User: The target is a zinc-binding domain-containing protein from Gammaproteobacteria, and the sequence shown may be only one domain of it.
Target sequence: MSEKEPNKIKADKELWPEAMKASHDFHNPLYDYYYDIQYVCRKCKKTAIWSAEQQKYESEVLKKSYYGKVLCELCYKAYNLLKARIREYERLWLRETESSKSQAEYIASWLADIQEFKKYTDKYNQSMEHKLRRLLDANQ
Starting design, a 75-residue minibinder: SKLKRAKKLRRQLRFKRQAAAYIAKQPPDDEELARLLRQDLARTKLMVRQAAVAAKAAGFPDVDVQKWEDGGDVD

A model of the two together, with the target as the first chain:
Amino acid sequence: MSEKEPNKIKADKELWPEAMKASHDFHNPLYDYYYDIQYVCRKCKKTAIWSAEQQKYESEVLKKSYYGKVLCELCYKAYNLLKARIREYERLWLRETESSKSQAEYIASWLADIQEFKKYTDKYNQSMEHKLRRLLDANQ
Amino acid sequence: SKLKRAKKLRRQLRFKRQAAAYIAKQPPDDEELARLLRQDLARTKLMVRQAAVAAKAAGFPDVDVQKWEDGGDVD
Repeated sequence: MSEKEPNKIKADKELWPEAMKASHDFHNPLYDYYYDIQYVCRKCKKTAIWSAEQQKYESEVLKKSYYGKVLCELCYKAYNLLKARIREYERLWLRETESSKSQAEYIASWLADIQEFKKYTDKYNQSMEHKLRRLLDANQ
Repeated sequence: SKLKRAKKLRRQLRFKRQAAAYIAKQPPDDEELARLLRQDLARTKLMVRQAAVAAKAAGFPDVDVQKWEDGGDVD
């Protein structure tokens, strides 16, 4: 009844990605087990758990190398949808005529989505943000 | 490239700091695990520093060696 052990799952390191098998961690007893990892989502600030089971699956089945968790699952899905929408603005930018590029609704929508995107990541196109602000001001 | 390696190691350091903080709170009787975590963090910080120095020497001046070694969250 008083036994409290952290959730842990033995690693099958032979199933690791080749880069991980070549690393120092392959022989490090610290990594003989996966442990539940608690982190705070950058966007929603809620506590999330990256379970030992999911870590084993991602490393041994999906062959994913090391990565940190920054967003919870829900916010990660939202981030990818928003990222896809921003990529679509950029694609249209390359194909649009000059009059389309100056259209205020398009510019305002893109700029608004960049502001939301900044809540998920600090890897955003700052140069484009500045261009869009100048264009929006000129169209007012 | 040297910048990509440095960025990968930086993300690994963030992950290992998150794991170490959580594990240190959960297994109160496992002092060897705590020691291994501290040693692994120290080694990983050194690897990040070395990779950041190499990337900066290779012509990526935006690399901040001290900030990256300290493990600040910039992503």
Every structure here, and every gain, loss or lack of change, is a computed estimate and not a measurement. For the first step, is it true that Ala19Met + Tyr22Lys, both in the binder's helix 1, would leave binding to the target unaffected?

Reply: No, binding is predicted to drop, so the starting design stays the incumbent. In it, the binder's Ala19 sits against the target's Ile37, and its Tyr22 lies over the target's Asp36, Ile37 and Gln38. The variant's placement is uncertain, so no new contacts can be read. Swapping an aromatic ring for a charged chain beside Ile37 may be part of the cost, but the two substitutions are not separated.

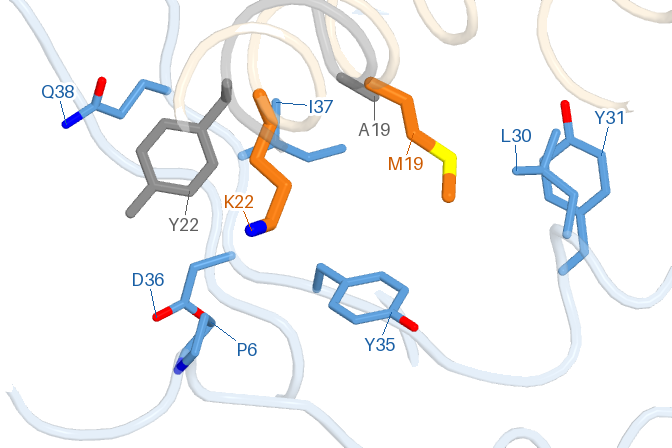
Close-up of Tyr22Lys and Ala19Met, with the old side chains in gray, the new ones in orange and the target's residues in blue, including Tyr35, Asp36, Ile37 and Gln38. Only one of the repeated predictions is pictured each time, with dashes for its possible hydrogen bonds; the description keeps to bonds found in a majority of the models.

User: Could Phe15Leu + Leu37Glu, one substitution in helix 1 and one in helix 2, weaken the interaction with the target?

Reply: Yes, they likely weaken it, and by a large margin; the incumbent is kept. Its Phe15 packs against the target's Ile37, Trp50 and Gly68, while its Leu37 covers the target's Leu30. The variant has no reliable modelled pose. A negative charge facing Leu30 is a plausible problem, as is the smaller side chain at 15, but this pair cannot say which matters more.

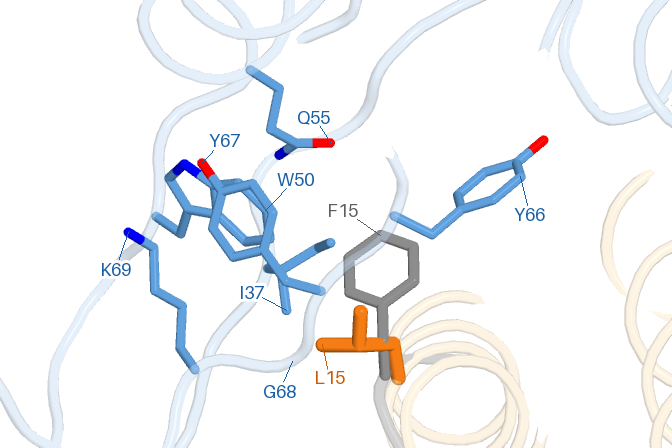
Close-up of Phe15Leu, the variant laid onto the earlier design's pose, with the target's Ile37, Trp50, Tyr67 and Gly68 among the residues drawn.

User: Is Lys8Glu, near the start of helix 1, a neutral change as far as binding goes?

Reply: No, it is predicted to be detrimental, and the incumbent stands. The contacts don't explain why: the binder's Lys8 has no lasting contact with the target, and the Glu8 variant isn't placed with confidence. The substitution reverses a charge, but nothing here shows how that reaches the interface.

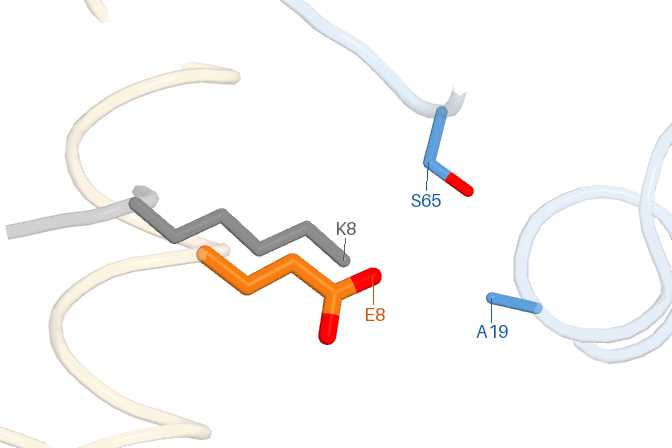
Close-up of Lys8Glu, with the target's Ala19 and Ser65.

User: Say what Asp40Ala, in helix 2, does to the interaction with the target.

Reply: It loosens the interaction, according to the prediction, so the incumbent remains. Asp40 hydrogen-bonds to the target's Asn28 and Tyr31 and also touches Leu30 and Tyr31. It does sit near the target's Asp25, a like charge. The variant's pose is unclear, but alanine cannot make those side-chain hydrogen bonds, and their loss probably outweighs any relief from the nearby charge.

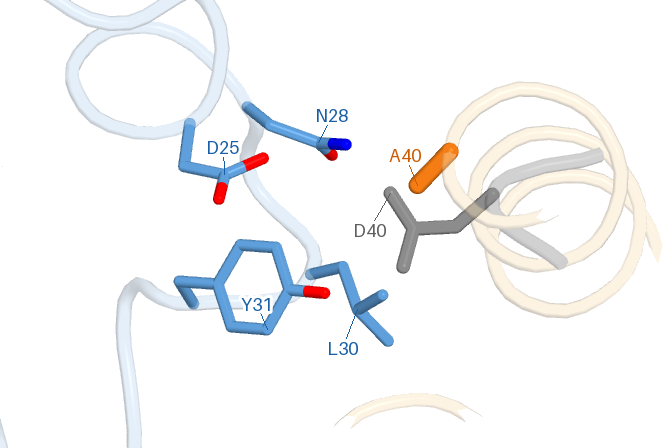
Close-up of Asp40Ala, with the target's Asp25, Asn28, Leu30 and Tyr31.

User: Would one anticipate the Tyr22Asp + Leu36Ile variant to bind the target less well than the incumbent?

Reply: Yes, weaker binding is predicted, and neither substitution is carried forward. Tyr22 covers the target's Asp36, Ile37 and Gln38; Leu36, in helix 2, rests on the target's Leu30. No dependable pose emerges for the variant. Aspartate would bring a negative charge close to the target's own Asp36, a likely penalty, though the milder change at 36 may contribute too.

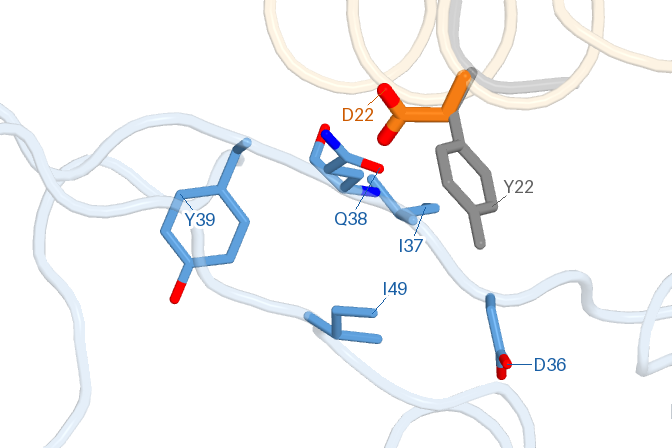
Close-up of Tyr22Asp, the variant laid onto the earlier design's pose, with the target's Asp36, Ile37, Gln38, Tyr39 and Ile49.

User: Is it true that Ile23Lys, in helix 1, would leave binding to the target unaffected?

Reply: No, binding is predicted to drop sharply, and the incumbent is unchanged. Ile23 packs against the target's Tyr35. The lysine variant can't be positioned with confidence, but a charged chain is a poor replacement for a greasy one against that ring, which may account for the loss.

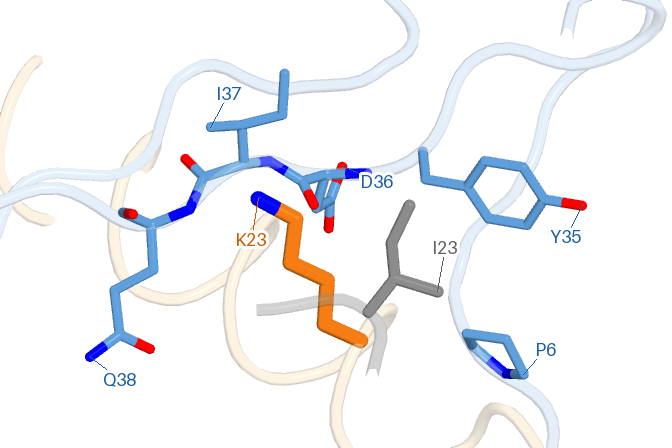
Close-up of Ile23Lys, the variant laid onto the earlier design's pose, with the target's Pro6, Tyr35, Asp36, Ile37 and Gln38.

User: Could Lys8Arg + Asp40Ser weaken the interaction with the target?

Reply: Yes, the pair likely weakens it, so the incumbent holds its place. Lys8 again has no steady partner on the target, whereas Asp40 hydrogen-bonds to the target's Asn28 and Tyr31. The model doesn't settle on a pose for the variant. Serine is polar but shorter and uncharged, so it may not replace what aspartate does; the arginine's share is unknown.

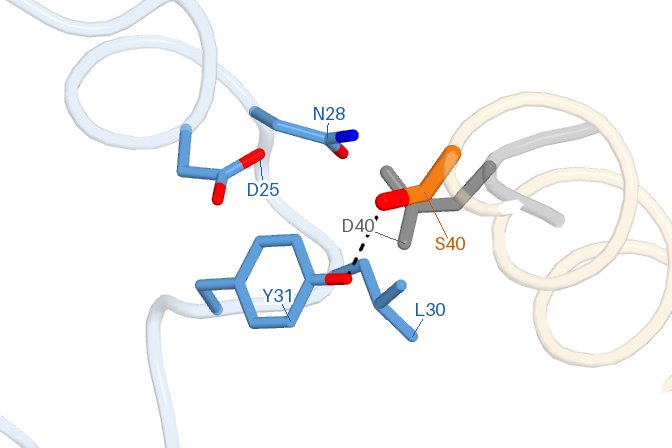
Close-up of Asp40Ser, with the target's Asp25, Asn28, Leu30 and Tyr31.

User: Is Ile23Thr a neutral change as far as binding goes?

Reply: No, it is predicted to be strongly detrimental, and Ile23 stays. That residue's contact is with the target's Tyr35. The variant's own contacts can't be read reliably, but threonine is smaller and more polar than isoleucine, so it probably gives Tyr35 less nonpolar cover.

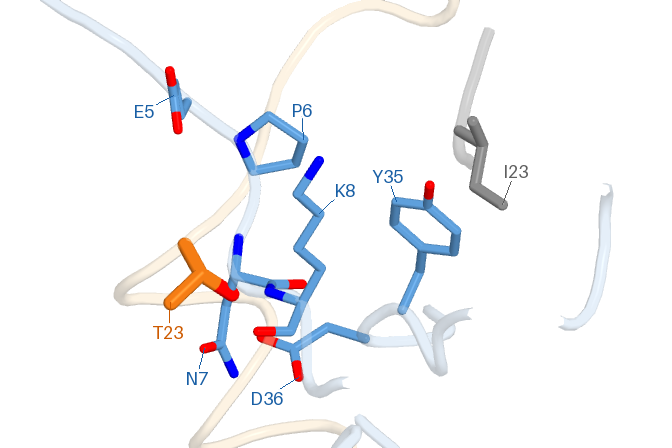
Close-up of Ile23Thr, the variant laid onto the earlier design's pose, with the target's Pro6, Asn7, Tyr35 and Asp36 among the residues drawn.

User: Say what Lys16Leu, in helix 1, does to the interaction with the target.

Reply: It loosens the interaction considerably in the prediction, and the incumbent is retained. Lys16 forms a salt bridge with the target's Asp25 and a hydrogen bond to its Tyr31. Though the variant has no trustworthy pose, leucine can make neither bond, which likely explains much of the drop.

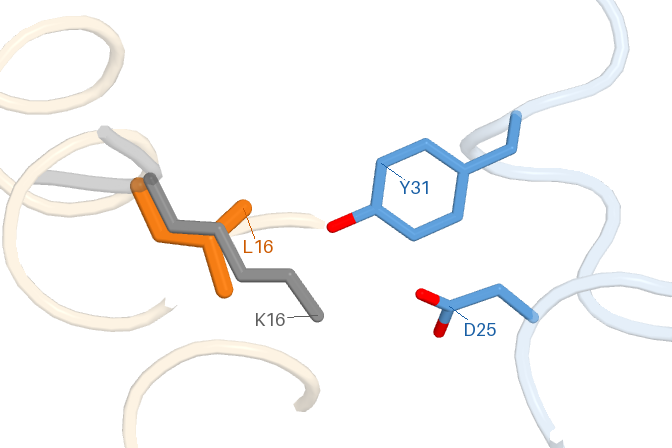
Close-up of Lys16Leu, the variant laid onto the earlier design's pose, with the target's Asp25 and Tyr31.

User: Would one anticipate the Tyr22Arg + Val74His variant, the second substitution lying in the C-terminal loop, to bind the target less well than the incumbent?

Reply: Yes, the predicted binding is weaker, and both substitutions are dropped. Tyr22 lies on the target's Asp36, Ile37 and Gln38, while Val74 only grazes the target's Asp122. The variant's pose is not resolved. Arginine could in principle attract Asp36, but it gives up the tyrosine's ring, which may matter more; the histidine's effect can't be separated.

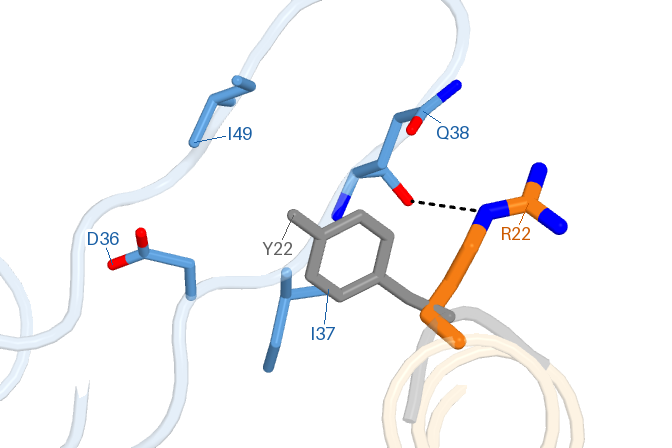
Close-up of Tyr22Arg, with the target's Asp36, Ile37, Gln38 and Ile49.

User: Is it true that Ala19Phe would leave binding to the target unaffected?

Reply: No, binding is predicted to rise, and the Phe19 design becomes the incumbent. Ala19 touches only the target's Ile37; Phe19 reaches Leu30, Tyr31 and Tyr35 as well. The binder's Arg14 also gains a hydrogen bond to the backbone of the target's Tyr67, while Lys16 loses its hydrogen bond to Tyr31. The larger nonpolar surface plausibly drives the gain.

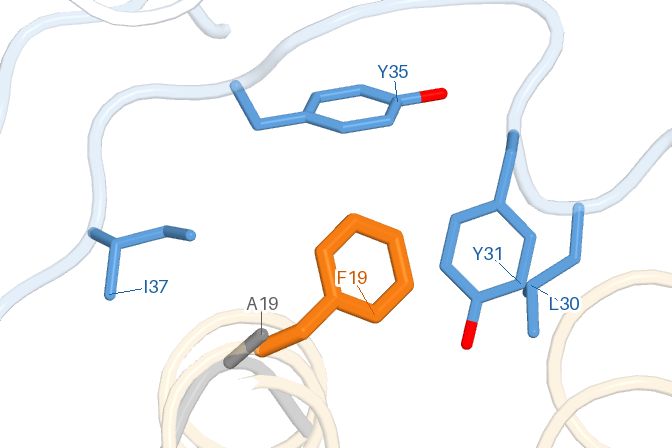
Close-up of Ala19Phe, with the target's Leu30, Tyr31, Tyr35 and Ile37.

User: Could Lys16Arg + Gln18Leu, both in helix 1, weaken the interaction with the target?

Reply: Yes, they likely weaken it, so the Phe19 design remains the incumbent. Arg16 keeps the salt bridge to the target's Asp25 and hydrogen-bonds to Tyr31. Gln18, however, packs on the target's Tyr39 and Gly68 and hydrogen-bonds to the backbone of Lys69; Leu18 merely brushes Ile37, Gln38 and Tyr39. The lost polar contact may be the cost, though the substitutions were made together.

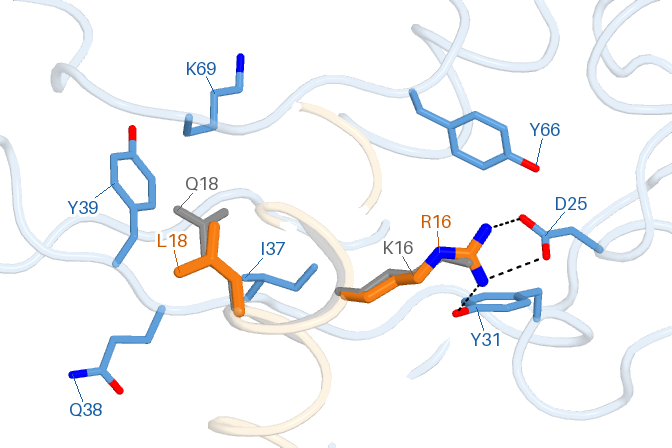
Close-up of Gln18Leu and Lys16Arg, with the target's Asp25, Tyr31, Gln38, Tyr39 and Lys69 among the residues drawn.

User: Is Gln26Leu + Pro27Tyr, at the end of helix 1 and in the loop after it, a neutral change as far as binding goes?

Reply: No, it is predicted to be beneficial, and both substitutions join the incumbent. Neither Gln26 nor Pro27 has a steady contact in the Phe19 design. Leu26 now packs on the target's Pro6, and Tyr27 lightly touches Tyr35. Some hydrogen bonds elsewhere disappear, including Arg14's to the backbone of Tyr67. New nonpolar contact at Pro6 may help, but the pair shares the credit.

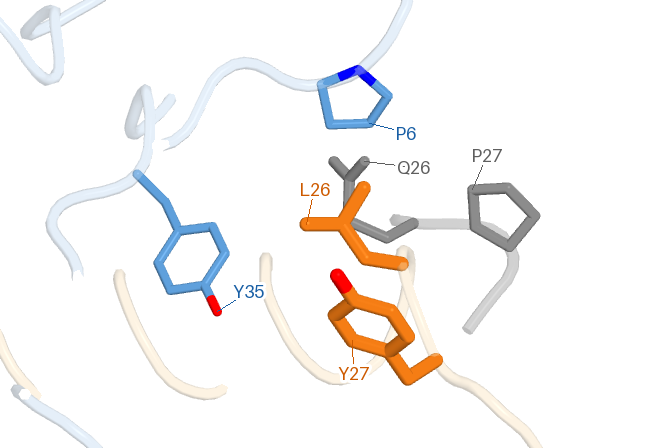
Close-up of Gln26Leu and Pro27Tyr, with the target's Pro6 and Tyr35.

User: Say what Phe15His does to the interaction with the target.

Reply: It loosens the interaction, by prediction, and Phe15 is kept. In the incumbent, Phe15 packs on the target's Tyr31, Ile37, Trp50 and Tyr67. His15 still meets Trp50 and Tyr67, and adds Tyr66 and Gly68, but leaves Tyr31 and Ile37. Histidine is aromatic yet more polar, so it probably suits this nonpolar patch less well.

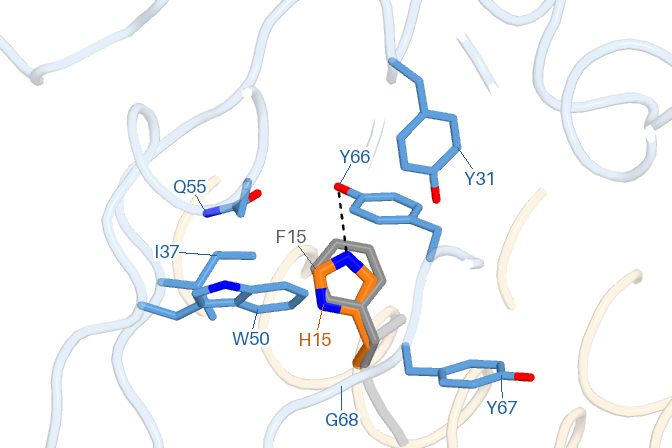
Close-up of Phe15His, with the target's Tyr31, Ile37, Trp50, Tyr66, Tyr67 and Gly68 among the residues drawn.

User: Would one anticipate the Phe15Leu variant, now without any partner substitution, to bind the target less well than the incumbent?

Reply: Yes, weaker binding is expected from the prediction, and the incumbent is unchanged. Leu15 packs on the target's Tyr67 and Gly68 but loses Tyr31, Ile37 and Trp50, and the whole pose shifts. Leucine is nonpolar but lacks the aromatic ring, so it likely fills this site less completely.

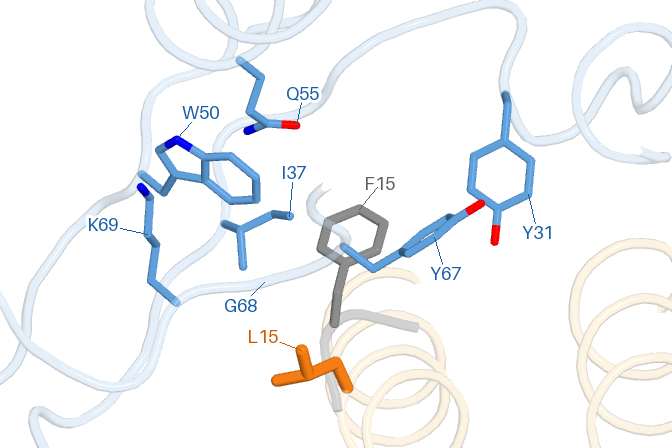
Close-up of Phe15Leu, with the target's Tyr31, Ile37, Trp50, Tyr67 and Gly68 among the residues drawn.

User: Is it true that Phe15Arg + Gln18Lys would leave binding to the target unaffected?

Reply: No, binding is predicted to drop steeply, so neither is adopted. Arg15 retains only the contact with the target's Tyr67, and Lys18 has no steady contact in place of Gln18's hydrogen bond to the backbone of Lys69. Putting positive charge on a nonpolar site, and near the target's Lys69, is a likely drawback, though the two effects can't be divided.

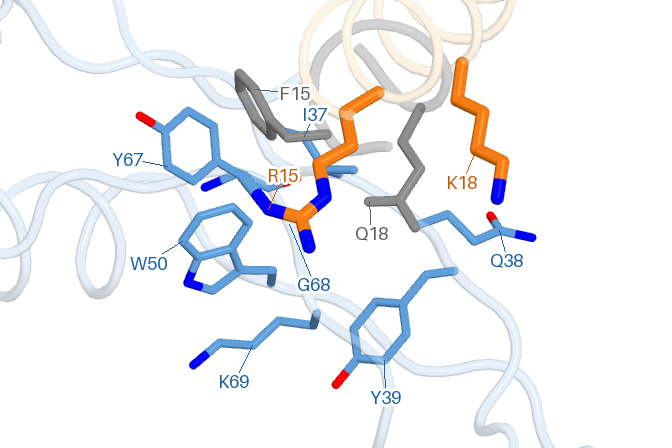
Close-up of Phe15Arg and Gln18Lys, with the target's Ile37, Trp50, Tyr67 and Lys69 among the residues drawn.

User: Could Gln18Ile + Phe19Ala, the latter restoring the starting residue at 19, weaken the interaction with the target?

Reply: Unlikely; together they are predicted to strengthen it, and the result becomes the incumbent. Ile18 only skims the target's Gln38 and Tyr39, and Ala19 keeps just Ile37. But the pose shifts: Phe15 gains Tyr39 and Lys69, while Lys16 regains a hydrogen bond to Tyr31 and loses its salt bridge to Asp25. Better burial of Phe15 may compensate for the smaller residue 19, though the contacts don't settle it.

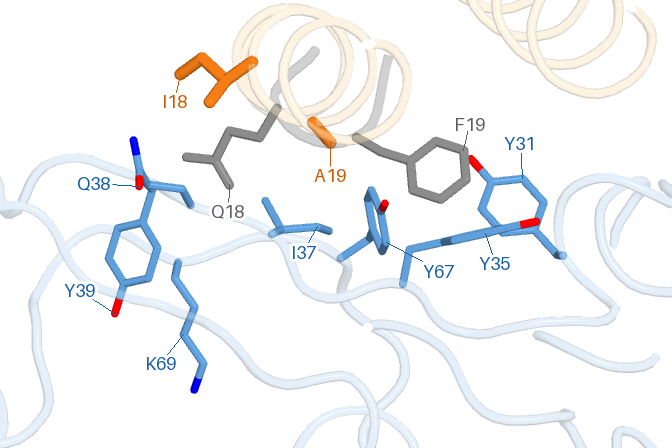
Close-up of Phe19Ala and Gln18Ile, with the target's Tyr31, Tyr35, Ile37, Gln38, Tyr39 and Lys69 among the residues drawn.

User: Which design is the overall best, and what does this target want from a binder?

Reply: The last incumbent is the best, predicted to bind far better than the start. It differs by Gln18Ile, Gln26Leu and Pro27Tyr.
Final design: SKLKRAKKLRRQLRFKRIAAAYIAKLYPDDEELARLLRQDLARTKLMVRQAAVAAKAAGFPDVDVQKWEDGGDVD

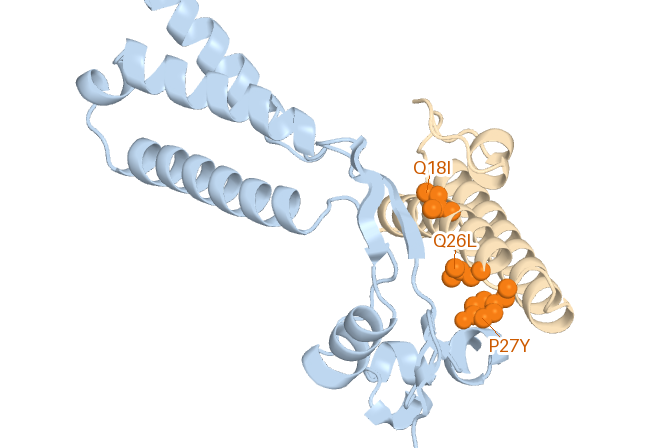
The whole final complex, target in pale blue and binder in pale orange, with the side chains that differ from the start shown as orange spheres.

The predictions favor a nonpolar helix 1 face with a few well-placed polar groups. Position 15 wants phenylalanine, against the target's Ile37, Trp50 and Tyr67; leucine and histidine both fall short on their own. Position 23 wants a nonpolar side chain against Tyr35, since lysine and threonine are each predicted to cost a great deal. Tyrosine at 22 looks worth keeping over Asp36, Ile37 and Gln38, and charged replacements are best avoided, although each was tried with a partner.

Lys16 should stay able to bond with the target's Asp25 or Tyr31: leucine fares badly in the predictions, while arginine was tested only alongside another substitution. Asp40 is favored for its hydrogen bonds to Asn28 and Tyr31, despite the nearby Asp25. In helix 2, Leu33, Leu36 and Leu37 supply nonpolar cover for Tyr35 and Leu30, and a charge at 37 looks risky.

Positions 18 and 19 depend on their surroundings. Phe19 is predicted to help the starting design, yet Ala19 returns in the best one together with Ile18, so neither residue is a fixed rule. Leu26 and Tyr27 are favored as a pair near the target's Pro6, Asn7 and Tyr35. Finally, Lys8 is a caution: changing it to glutamate is predicted to hurt even without a visible contact to lose.